An aspartate sits on one strand of the DUF1659 domain-containing protein from Thermotogota, just ahead of a loop rich in acidic residues. That strand and loop, along with neighbouring strands and part of a helix, formed the site for an antibody Fv. All structures and outcomes here came from computer prediction, and none was measured at the bench.

Target sequence: MALGDTVVVGENEKRLSLLWDTGAVDENGDPVTRRQTIRVEATASDQDCYDIAYTLASLTTYTLVDISVSESTPLGPIT

Starting antibody: VH: QVQLVQSGAEVKKPGASVKVSCKASGYFSRYDSYHWVRQAPGQGLEWIGKIGIATLMTHFNQKFEDRATLTVDRSTSTVYMELSSLRSEDTAVYYCAKQDFGGKIYWGQGTTVTVSS VL: DIQMTQSPSSLSASVGDRVTITCRTSGNDYIRLAWYQQKPGKAPKLLIYNIKKLGDAVPSRFSGSGSGTDYTLTISSLQPEDFATYYCQHEYGKLWTFGGGTKVEIK

The two are predicted to dock like this:
């Protein structure tokens, strides 16, 4: 693969990232948090992702602190 | 330095609503949450509810769940608490409190709400 | 439904005394707990958060400890400015609950 060669664009991948505050503290008094990542269909809307996160938050004592969506599209050499 | 500045005192009649504002001195941090707490004259502290800045999800003390509304205006870095169907026993000082990601808490100066006929 | 029992409801003490205030919960281990000081006409001031961490500019004579259902605020040597009402507050299941308060008065 050399500079200027035509790139192959891979399938778009979409991930839902949730940051949870468990409400606990560790022995140093620092908050215990957990990050959860869920692969979703590339066609899932941002609203669908939020609604999934909202539902998950309603089923746990953990506080949902942050919701983010990332998309990645692999780029590769010509095969 | 974090500062929370609340709106001024309110006098309301029974059955009315009140909306109290809480302005943060900087930008909202995504991971902050804002709590509302009240204190009736001569009484202790009573938690009303909270709102998360990133998610806008709210949680309430069951006592207030059907009367309290929490909202955020991100453009002005302001959080609002609205309490409807006011009664004389809602007479209190209302505080906002910011909880940062580390768990540290910062208090507003309080807003006196008086409900009288 | 988590309940907080704070004791004592009031106490009288002299400058220099060691003061201990307790907060008992009906909840679970690793409860995030805070302590506040409040003087008449003022907002609460954070003393201790996350069970044992000192708030900003809080003197080291204040300390917090505890686990499970029992939590303690200690003032190692009471100063004149420490006469106030003290509240515990725990956080569990996304909810805050305050203790009933402890009034510390001059003897």

Numbering runs sequentially along each chain, without an antibody numbering scheme. Antibody residues are labelled heavy-chain or light-chain, and all others belong to the target. Each design was built on and compared with the parent, meaning the best design up to that point.

## Design 1: Heavy-chain 103 and light-chain 94

Replacing heavy-chain glycine 103 with methionine and light-chain lysine 94 with histidine was predicted to weaken binding greatly. The glycine had only grazed Pro31, but the lysine had hydrogen-bonded to the backbone of Ala57 and Thr60 and lain against Thr61 and Thr63. Histidine's shorter reach or methionine's bulk could have been responsible, but the complex was too uncertain to show new contacts.

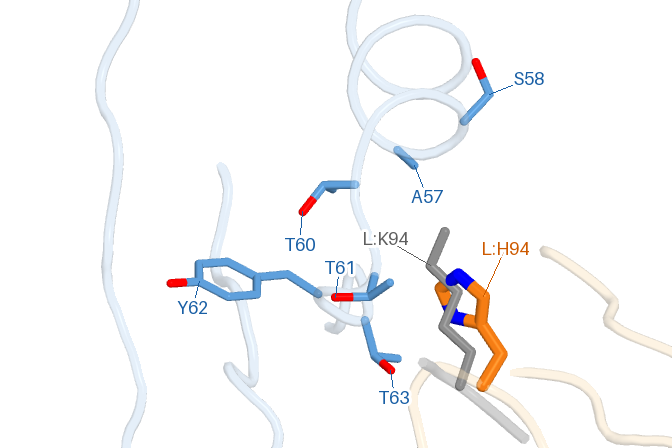
Light-chain lysine 94 (old side chain, gray) to histidine (new, orange), with target residues including Ala57, Thr60, Thr61 and Thr63 in blue. The close-ups each come from a single predicted structure, whose polar contacts are dashed; a bond that most other predictions lack is treated as absent in the text.

## Design 2: The glycines of CDR-H3

Computed binding went down with heavy-chain glycine 102 to asparagine and glycine 103 to aspartate. The asparagine, like the glycine before it, only brushed Pro31. The aspartate brought a negative charge close to Asp21, a plausible source of repulsion, though it was not tested alone. Light-chain Lys94 also lost contact with Thr63.

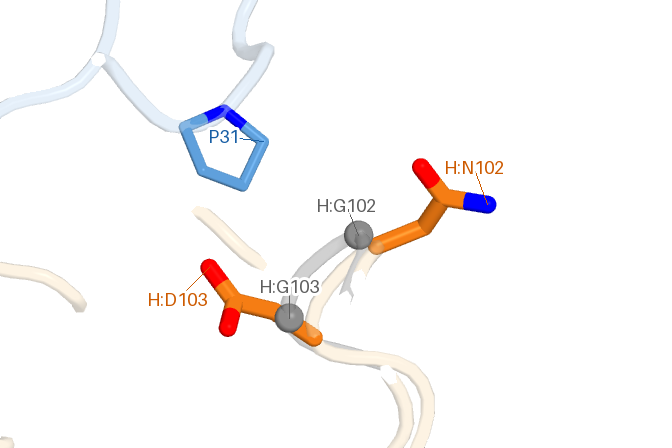
Heavy-chain glycine 102 to asparagine and glycine 103 to aspartate, with the target's Pro31.

## Design 3: Heavy-chain 57

Heavy-chain methionine 57 to glutamate ranked far worse. In CDR-H2, the methionine had nestled against Tyr50 and Tyr54 on the helix and Leu64 on a strand. The variant could not be placed reliably on the target, probably because this hydrophobic patch offered little compensation for burying a charge.

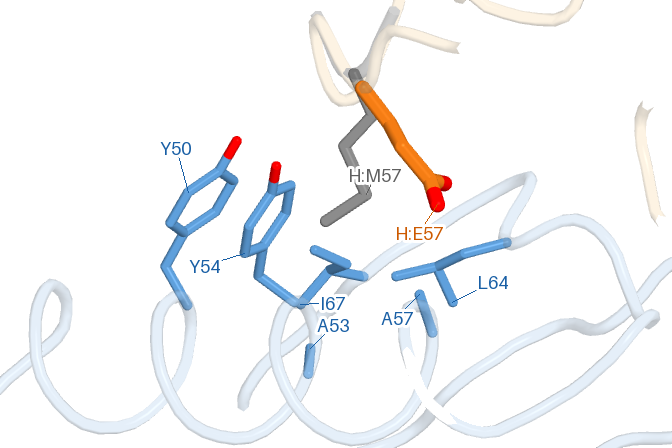
Heavy-chain methionine 57 to glutamate, with the target's Tyr50, Tyr54, Leu64 and their neighbours.

## Design 4: Heavy-chain 31

Heavy-chain tyrosine 31 to arginine was predicted to strengthen binding. The tyrosine, in CDR-H1, had rested on Leu19, Val65 and Asp66. Arginine kept the hydrophobic contacts and formed a salt bridge with Asp66, which apparently outweighed having the like-charged Arg35 nearby. Heavy-chain Ala54 also settled against Asp66. This design became the parent.

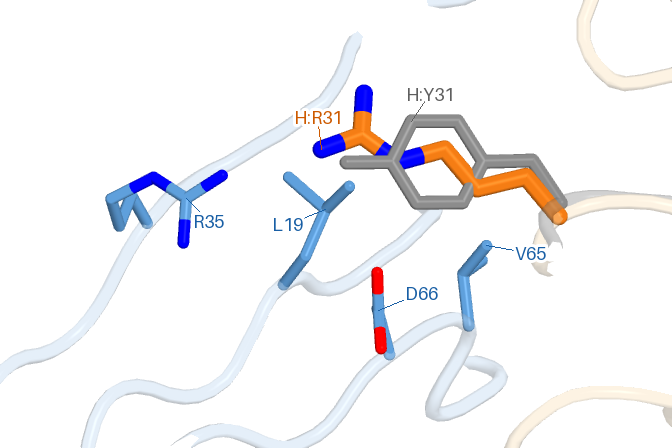
Heavy-chain tyrosine 31 to arginine, with the target's Leu19, Arg35, Val65 and Asp66.

## Design 5: Heavy-chain 101 and light-chain 32

Predicted affinity was much lower after heavy-chain phenylalanine 101 to arginine and light-chain arginine 32 to leucine. The phenylalanine had covered Leu19, Thr33 and Val65. The original arginine had paired with Asp21, touched Gly23 and Pro31, and hydrogen-bonded to the Ala24 backbone. No dependable arrangement emerged, and either adding charge at a largely hydrophobic spot or removing the salt bridge could explain the drop.

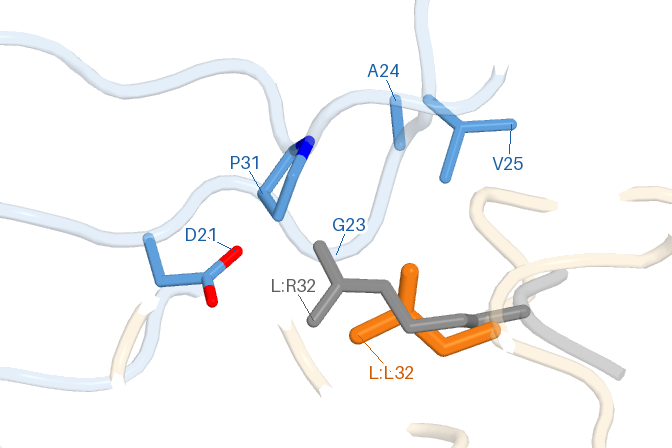
Light-chain arginine 32 to leucine, with the target's Asp21, Gly23, Ala24, Val25 and Pro31.

## Design 6: Heavy-chain 50 and light-chain 31

Heavy-chain lysine 50 to arginine, combined with light-chain isoleucine 31 to phenylalanine, was predicted to bind worse. The arginine stayed at the margin of Thr63, while the phenylalanine lost the isoleucine's faint contact with Gly23.

The larger side chains may have shifted their neighbours. Light-chain Arg32 gained Val25, but light-chain Ile51 lost it, heavy-chain Met57 left Tyr50, and light-chain Lys94 gave up its hydrogen bond to Ala57.

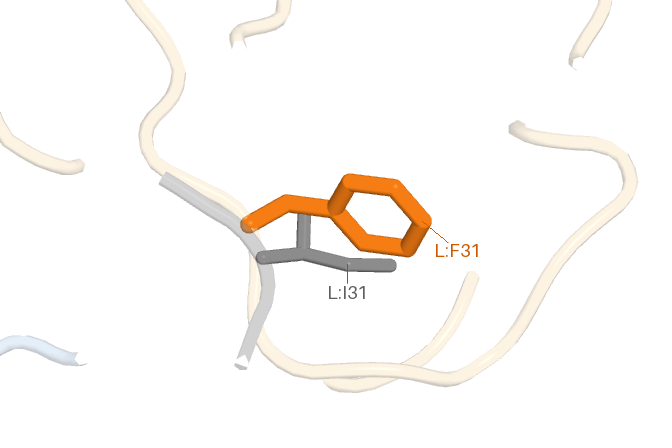
Light-chain isoleucine 31 to phenylalanine, with no target residue near enough to be drawn.

## Design 7: Heavy-chain 102

Heavy-chain glycine 102 to lysine left computed binding about the same. Both residues merely skimmed Pro31, so the position seemed to have room for a long side chain but no partner for its charge. The parent was kept.

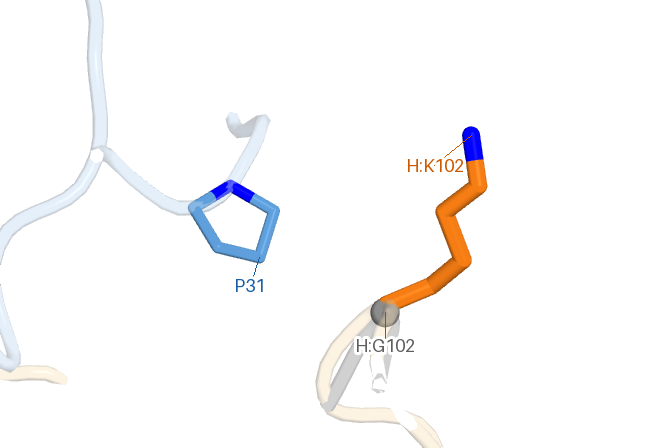
Heavy-chain glycine 102 to lysine, with the target's Pro31.

## Design 8: Heavy-chain 52

With heavy-chain glycine 52 to glutamine, the design ranked worse. The glycine had made no lasting contact, whereas glutamine reached Thr63, and light-chain Arg32 picked up Val25. These added contacts did not explain the decline. CDR-H2 may have needed glycine's small size or backbone freedom.

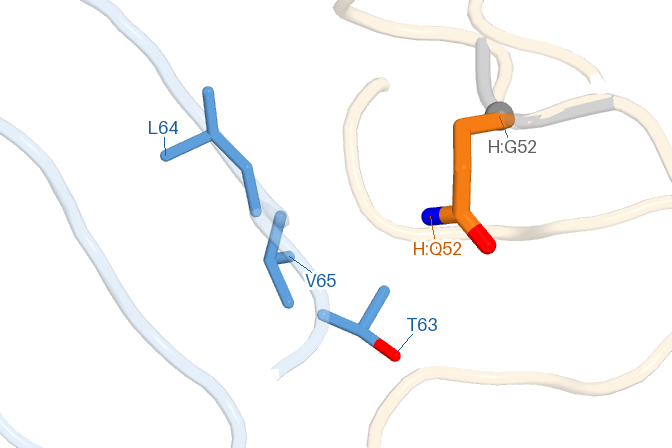
Heavy-chain glycine 52 to glutamine, with the target's Thr63, Leu64 and Val65.

## Design 9: Light-chain 30

Predicted affinity was essentially unchanged by light-chain tyrosine 30 to glutamate. The glutamate leaned on Ala24 as the tyrosine had, suggesting that this contact in CDR-L1 did not require an aromatic ring. The parent retained its tyrosine.

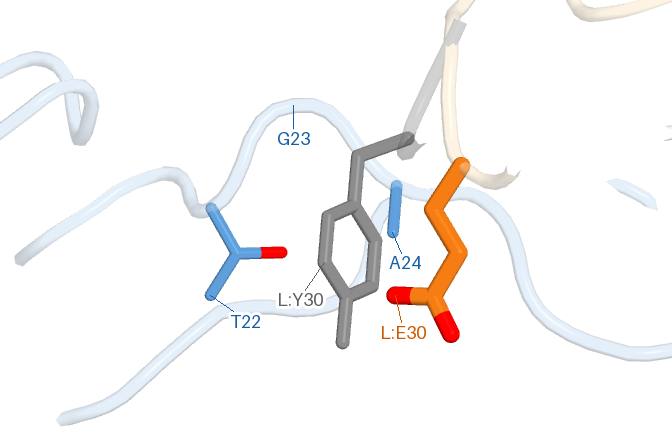
Light-chain tyrosine 30 to glutamate, with the target's Thr22, Gly23 and Ala24.

## Design 10: Heavy-chain 54

Heavy-chain alanine 54 to asparagine was predicted to weaken binding. Alanine had fitted against Asp66, but asparagine made only glancing contact with Val65, Asp66 and Ile67. A methyl group perhaps suited the space beside this strand better than a larger, polar amide.

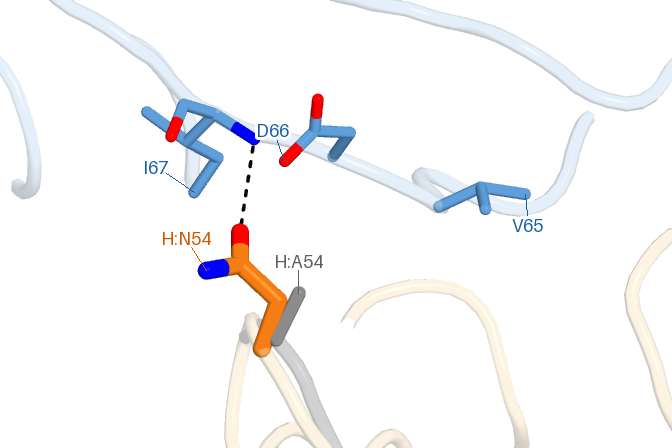
Heavy-chain alanine 54 to asparagine, with the target's Val65, Asp66 and Ile67.

## Design 11: Light-chain 94

Computed binding went down when light-chain lysine 94 became arginine. The arginine preserved the lysine's contacts, and it also lay against Tyr62 and hydrogen-bonded to that residue's backbone. Light-chain Arg32 gained Val25 too. Nothing in these contacts accounted for the result, although the compact tip of lysine may have fitted this part of the target more comfortably.

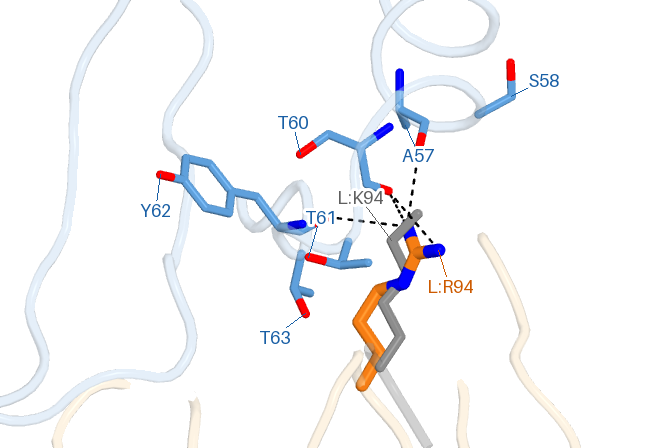
Light-chain lysine 94 to arginine, with the target's Ala57, Ser58 and Thr60 through Thr63.

## Design 12: Heavy-chain 31 again

Heavy-chain arginine 31 to asparagine was predicted to bind worse. Asparagine still touched Val65, but lost Leu19 and the salt bridge to Asp66, and escaping the charge of Arg35 did not make up for that. Together with the original tyrosine, this suggested that the position benefited from both length and positive charge.

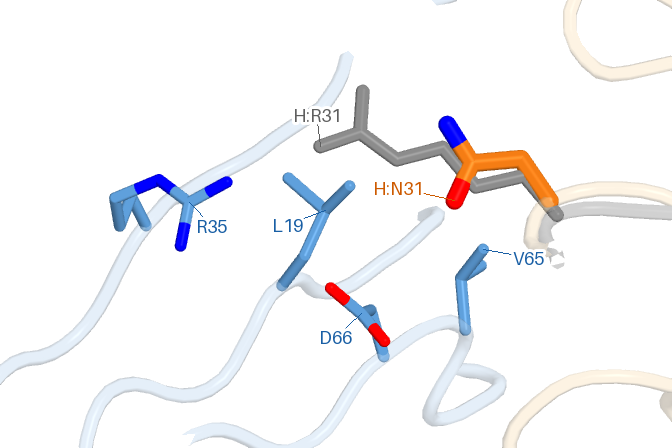
Heavy-chain arginine 31 to asparagine, with the target's Leu19, Arg35, Val65 and Asp66.

## Design 13: Light-chain 30 and 51

Computed binding went up with light-chain tyrosine 30 to glutamate and isoleucine 51 to methionine. This time the glutamate had no stable contact with the target. The methionine, in CDR-L2, touched Val25 more lightly than isoleucine had, while light-chain Arg32 came to rest on Val25.

Since the glutamate alone had been neutral in design 9, the gain presumably came from the methionine or the combination. The contacts offered no clear reason, as the same light-chain Arg32 contact had appeared in designs that ranked worse. Both replacements were carried into the new parent.

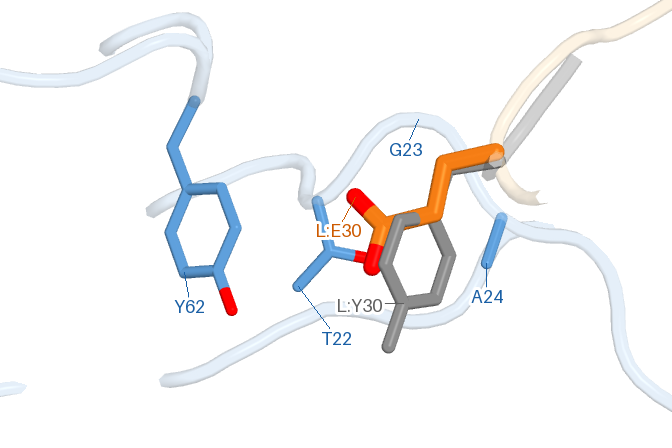
Light-chain tyrosine 30 to glutamate, with the target's Thr22, Gly23, Ala24 and Tyr62.

## Design 14: Light-chain 32

Light-chain arginine 32 to serine made predicted affinity far lower. The salt bridge with Asp21 and the packing against Gly23 and Val25 gave way to a hydrogen bond between the serine's backbone and that of Gly23. Serine, like leucine in design 5, could not supply a positive charge, and this lone replacement pointed to the arginine as an anchor.

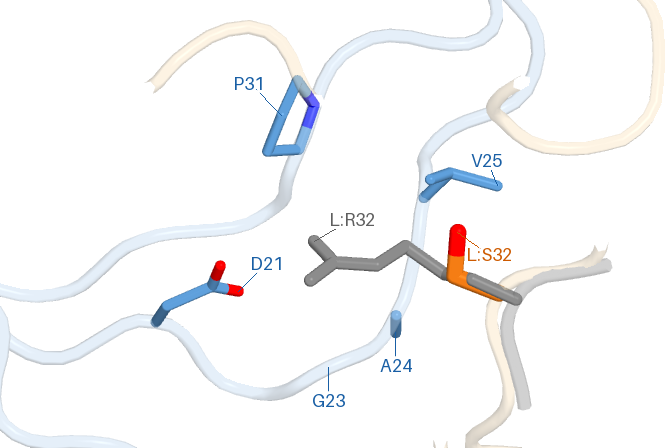
Light-chain arginine 32 to serine, with the target's Asp21, Gly23, Ala24, Val25 and Pro31.

## Design 15: Heavy-chain 54 and 55

Heavy-chain alanine 54 to proline and threonine 55 to leucine together ranked far worse. Proline loosened the contact with Asp66. Leucine kept Leu64 and Ile67 and lay against Tyr50, but the threonine's backbone hydrogen bond to Tyr50 was gone.

Heavy-chain Met57 also lost Tyr50 and Leu64, and light-chain Lys94 lost Thr63, although light-chain Arg32 gained a hydrogen bond to the Ala24 backbone. Either proline's rigidity or leucine's bulk might have displaced CDR-H2.

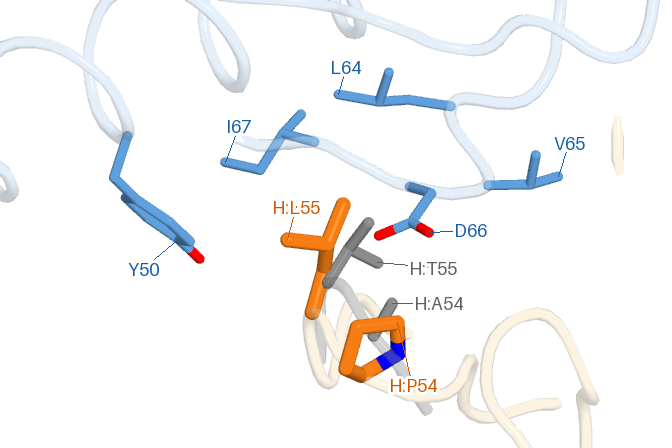
Heavy-chain alanine 54 to proline and threonine 55 to leucine, with the target's Tyr50 and Leu64 through Ile67.

## Design 16: Light-chain 30 and 31

Returning light-chain glutamate 30 to tyrosine while changing isoleucine 31 to leucine was predicted to weaken binding. The tyrosine hovered at the edge of Gly23, Ala24 and Val25, where the glutamate had held no contact. The leucine grazed Val25 instead of Gly23. Such marginal contacts explained little, and neither replacement could be singled out.

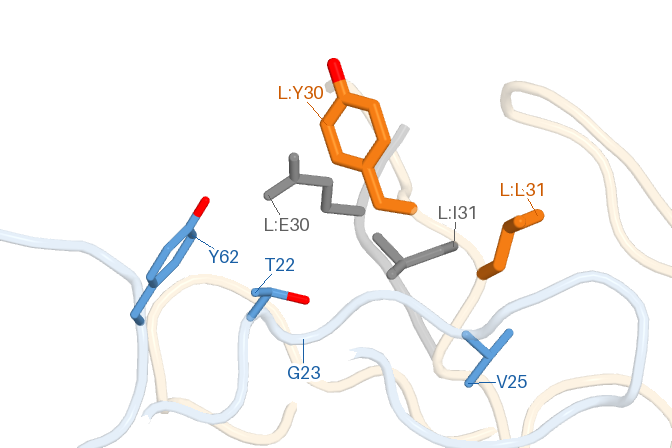
Light-chain glutamate 30 to tyrosine and isoleucine 31 to leucine, with the target's Thr22, Gly23, Val25 and Tyr62.

## Design 17: Light-chain 93

Light-chain glycine 93 to serine ranked about level with the parent. Serine pressed against Thr61, which the glycine had scarcely reached, but neighbouring light-chain Lys94 let go of that same residue. One contact seemed to have been traded for another, and the serine was not kept.

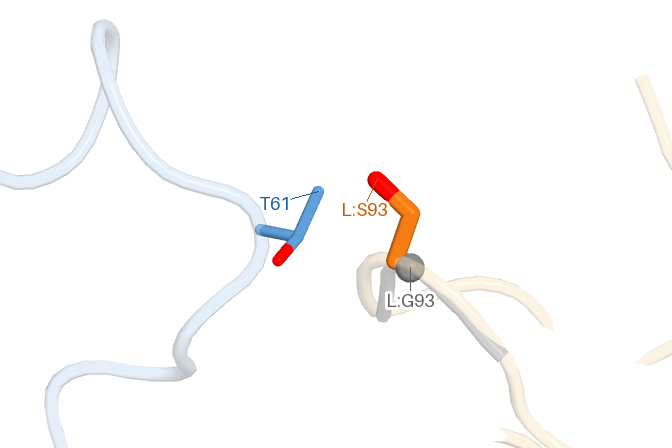
Light-chain glycine 93 to serine, with the target's Thr61.

## Design 18: Heavy-chain 101 and light-chain 50

Predicted affinity was lower with heavy-chain phenylalanine 101 to tyrosine and light-chain asparagine 50 to leucine. The tyrosine kept the ring's contacts and added a hydrogen bond to Thr33. The leucine lay on Pro31, giving up the asparagine's contact with Val25 and its hydrogen bond to the Gly29 backbone.

Light-chain Lys52 also lost its hydrogen bond to the Glu27 backbone. Meanwhile, light-chain Met51 closed on Val25, and light-chain Arg32 gained Pro31 and a hydrogen bond to the Ala24 backbone. A looser polar grip on the loop was a plausible cause, but a cost from the tyrosine could not be excluded.

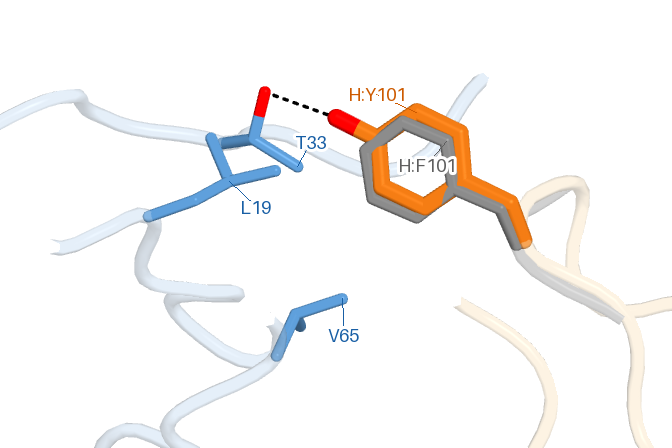
Heavy-chain phenylalanine 101 to tyrosine, with the target's Leu19, Thr33 and Val65.

## The resulting antibody

The best overall was design 13, carrying heavy-chain tyrosine 31 to arginine, light-chain tyrosine 30 to glutamate and light-chain isoleucine 51 to methionine. It was predicted to bind far better than the starting antibody, with moderate confidence in the modelled interface.

Final antibody: VH: QVQLVQSGAEVKKPGASVKVSCKASGYFSRRDSYHWVRQAPGQGLEWIGKIGIATLMTHFNQKFEDRATLTVDRSTSTVYMELSSLRSEDTAVYYCAKQDFGGKIYWGQGTTVTVSS VL: DIQMTQSPSSLSASVGDRVTITCRTSGNDEIRLAWYQQKPGKAPKLLIYNMKKLGDAVPSRFSGSGSGTDYTLTISSLQPEDFATYYCQHEYGKLWTFGGGTKVEIK

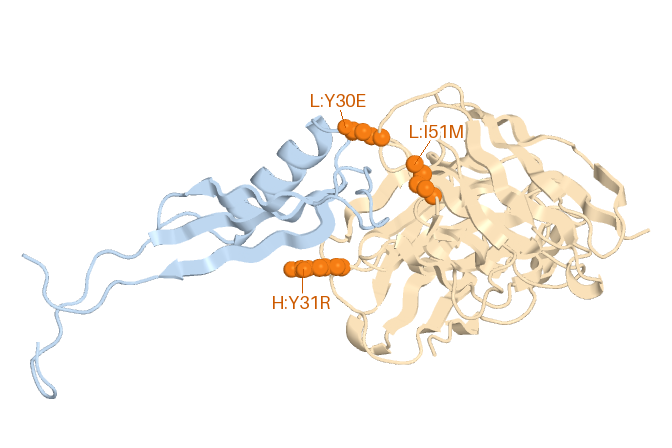
The whole final complex, with the target in pale blue, the antibody in pale orange and side chains that differ from the start as orange spheres.

## What this target wants

The predictions favored long, positive side chains at the target's strand aspartates: light-chain Arg32 for Asp21, and heavy-chain Arg31, alongside heavy-chain Arg30, for Asp66. They also favored hydrophobic cover from heavy-chain Met57 over Tyr50, Tyr54 and Leu64. Heavy-chain Phe101 covered Leu19 and Val65, though it was only ever replaced alongside another residue.

Polar contacts completed the preferred interface. Lysine suited light-chain 94, facing the backbone of Ala57 and Thr60, better than arginine did. Heavy-chain Thr55 bonded to Tyr50 through its backbone, while light-chain Asn50, Lys52 and Lys53 held the loop from Val25 to Asp30. At the fringe, the pairing of light-chain Glu30 and Met51 was favored despite making little contact.

The predictions argued against shortening the arginines at heavy-chain 31 and light-chain 32, putting an acid on the hydrophobic patch, or enlarging heavy-chain Gly52 and Ala54. More tentatively, they discouraged negative charge near Asp21. Extra contacts alone were a poor guide, since several designs gained them and still ranked worse.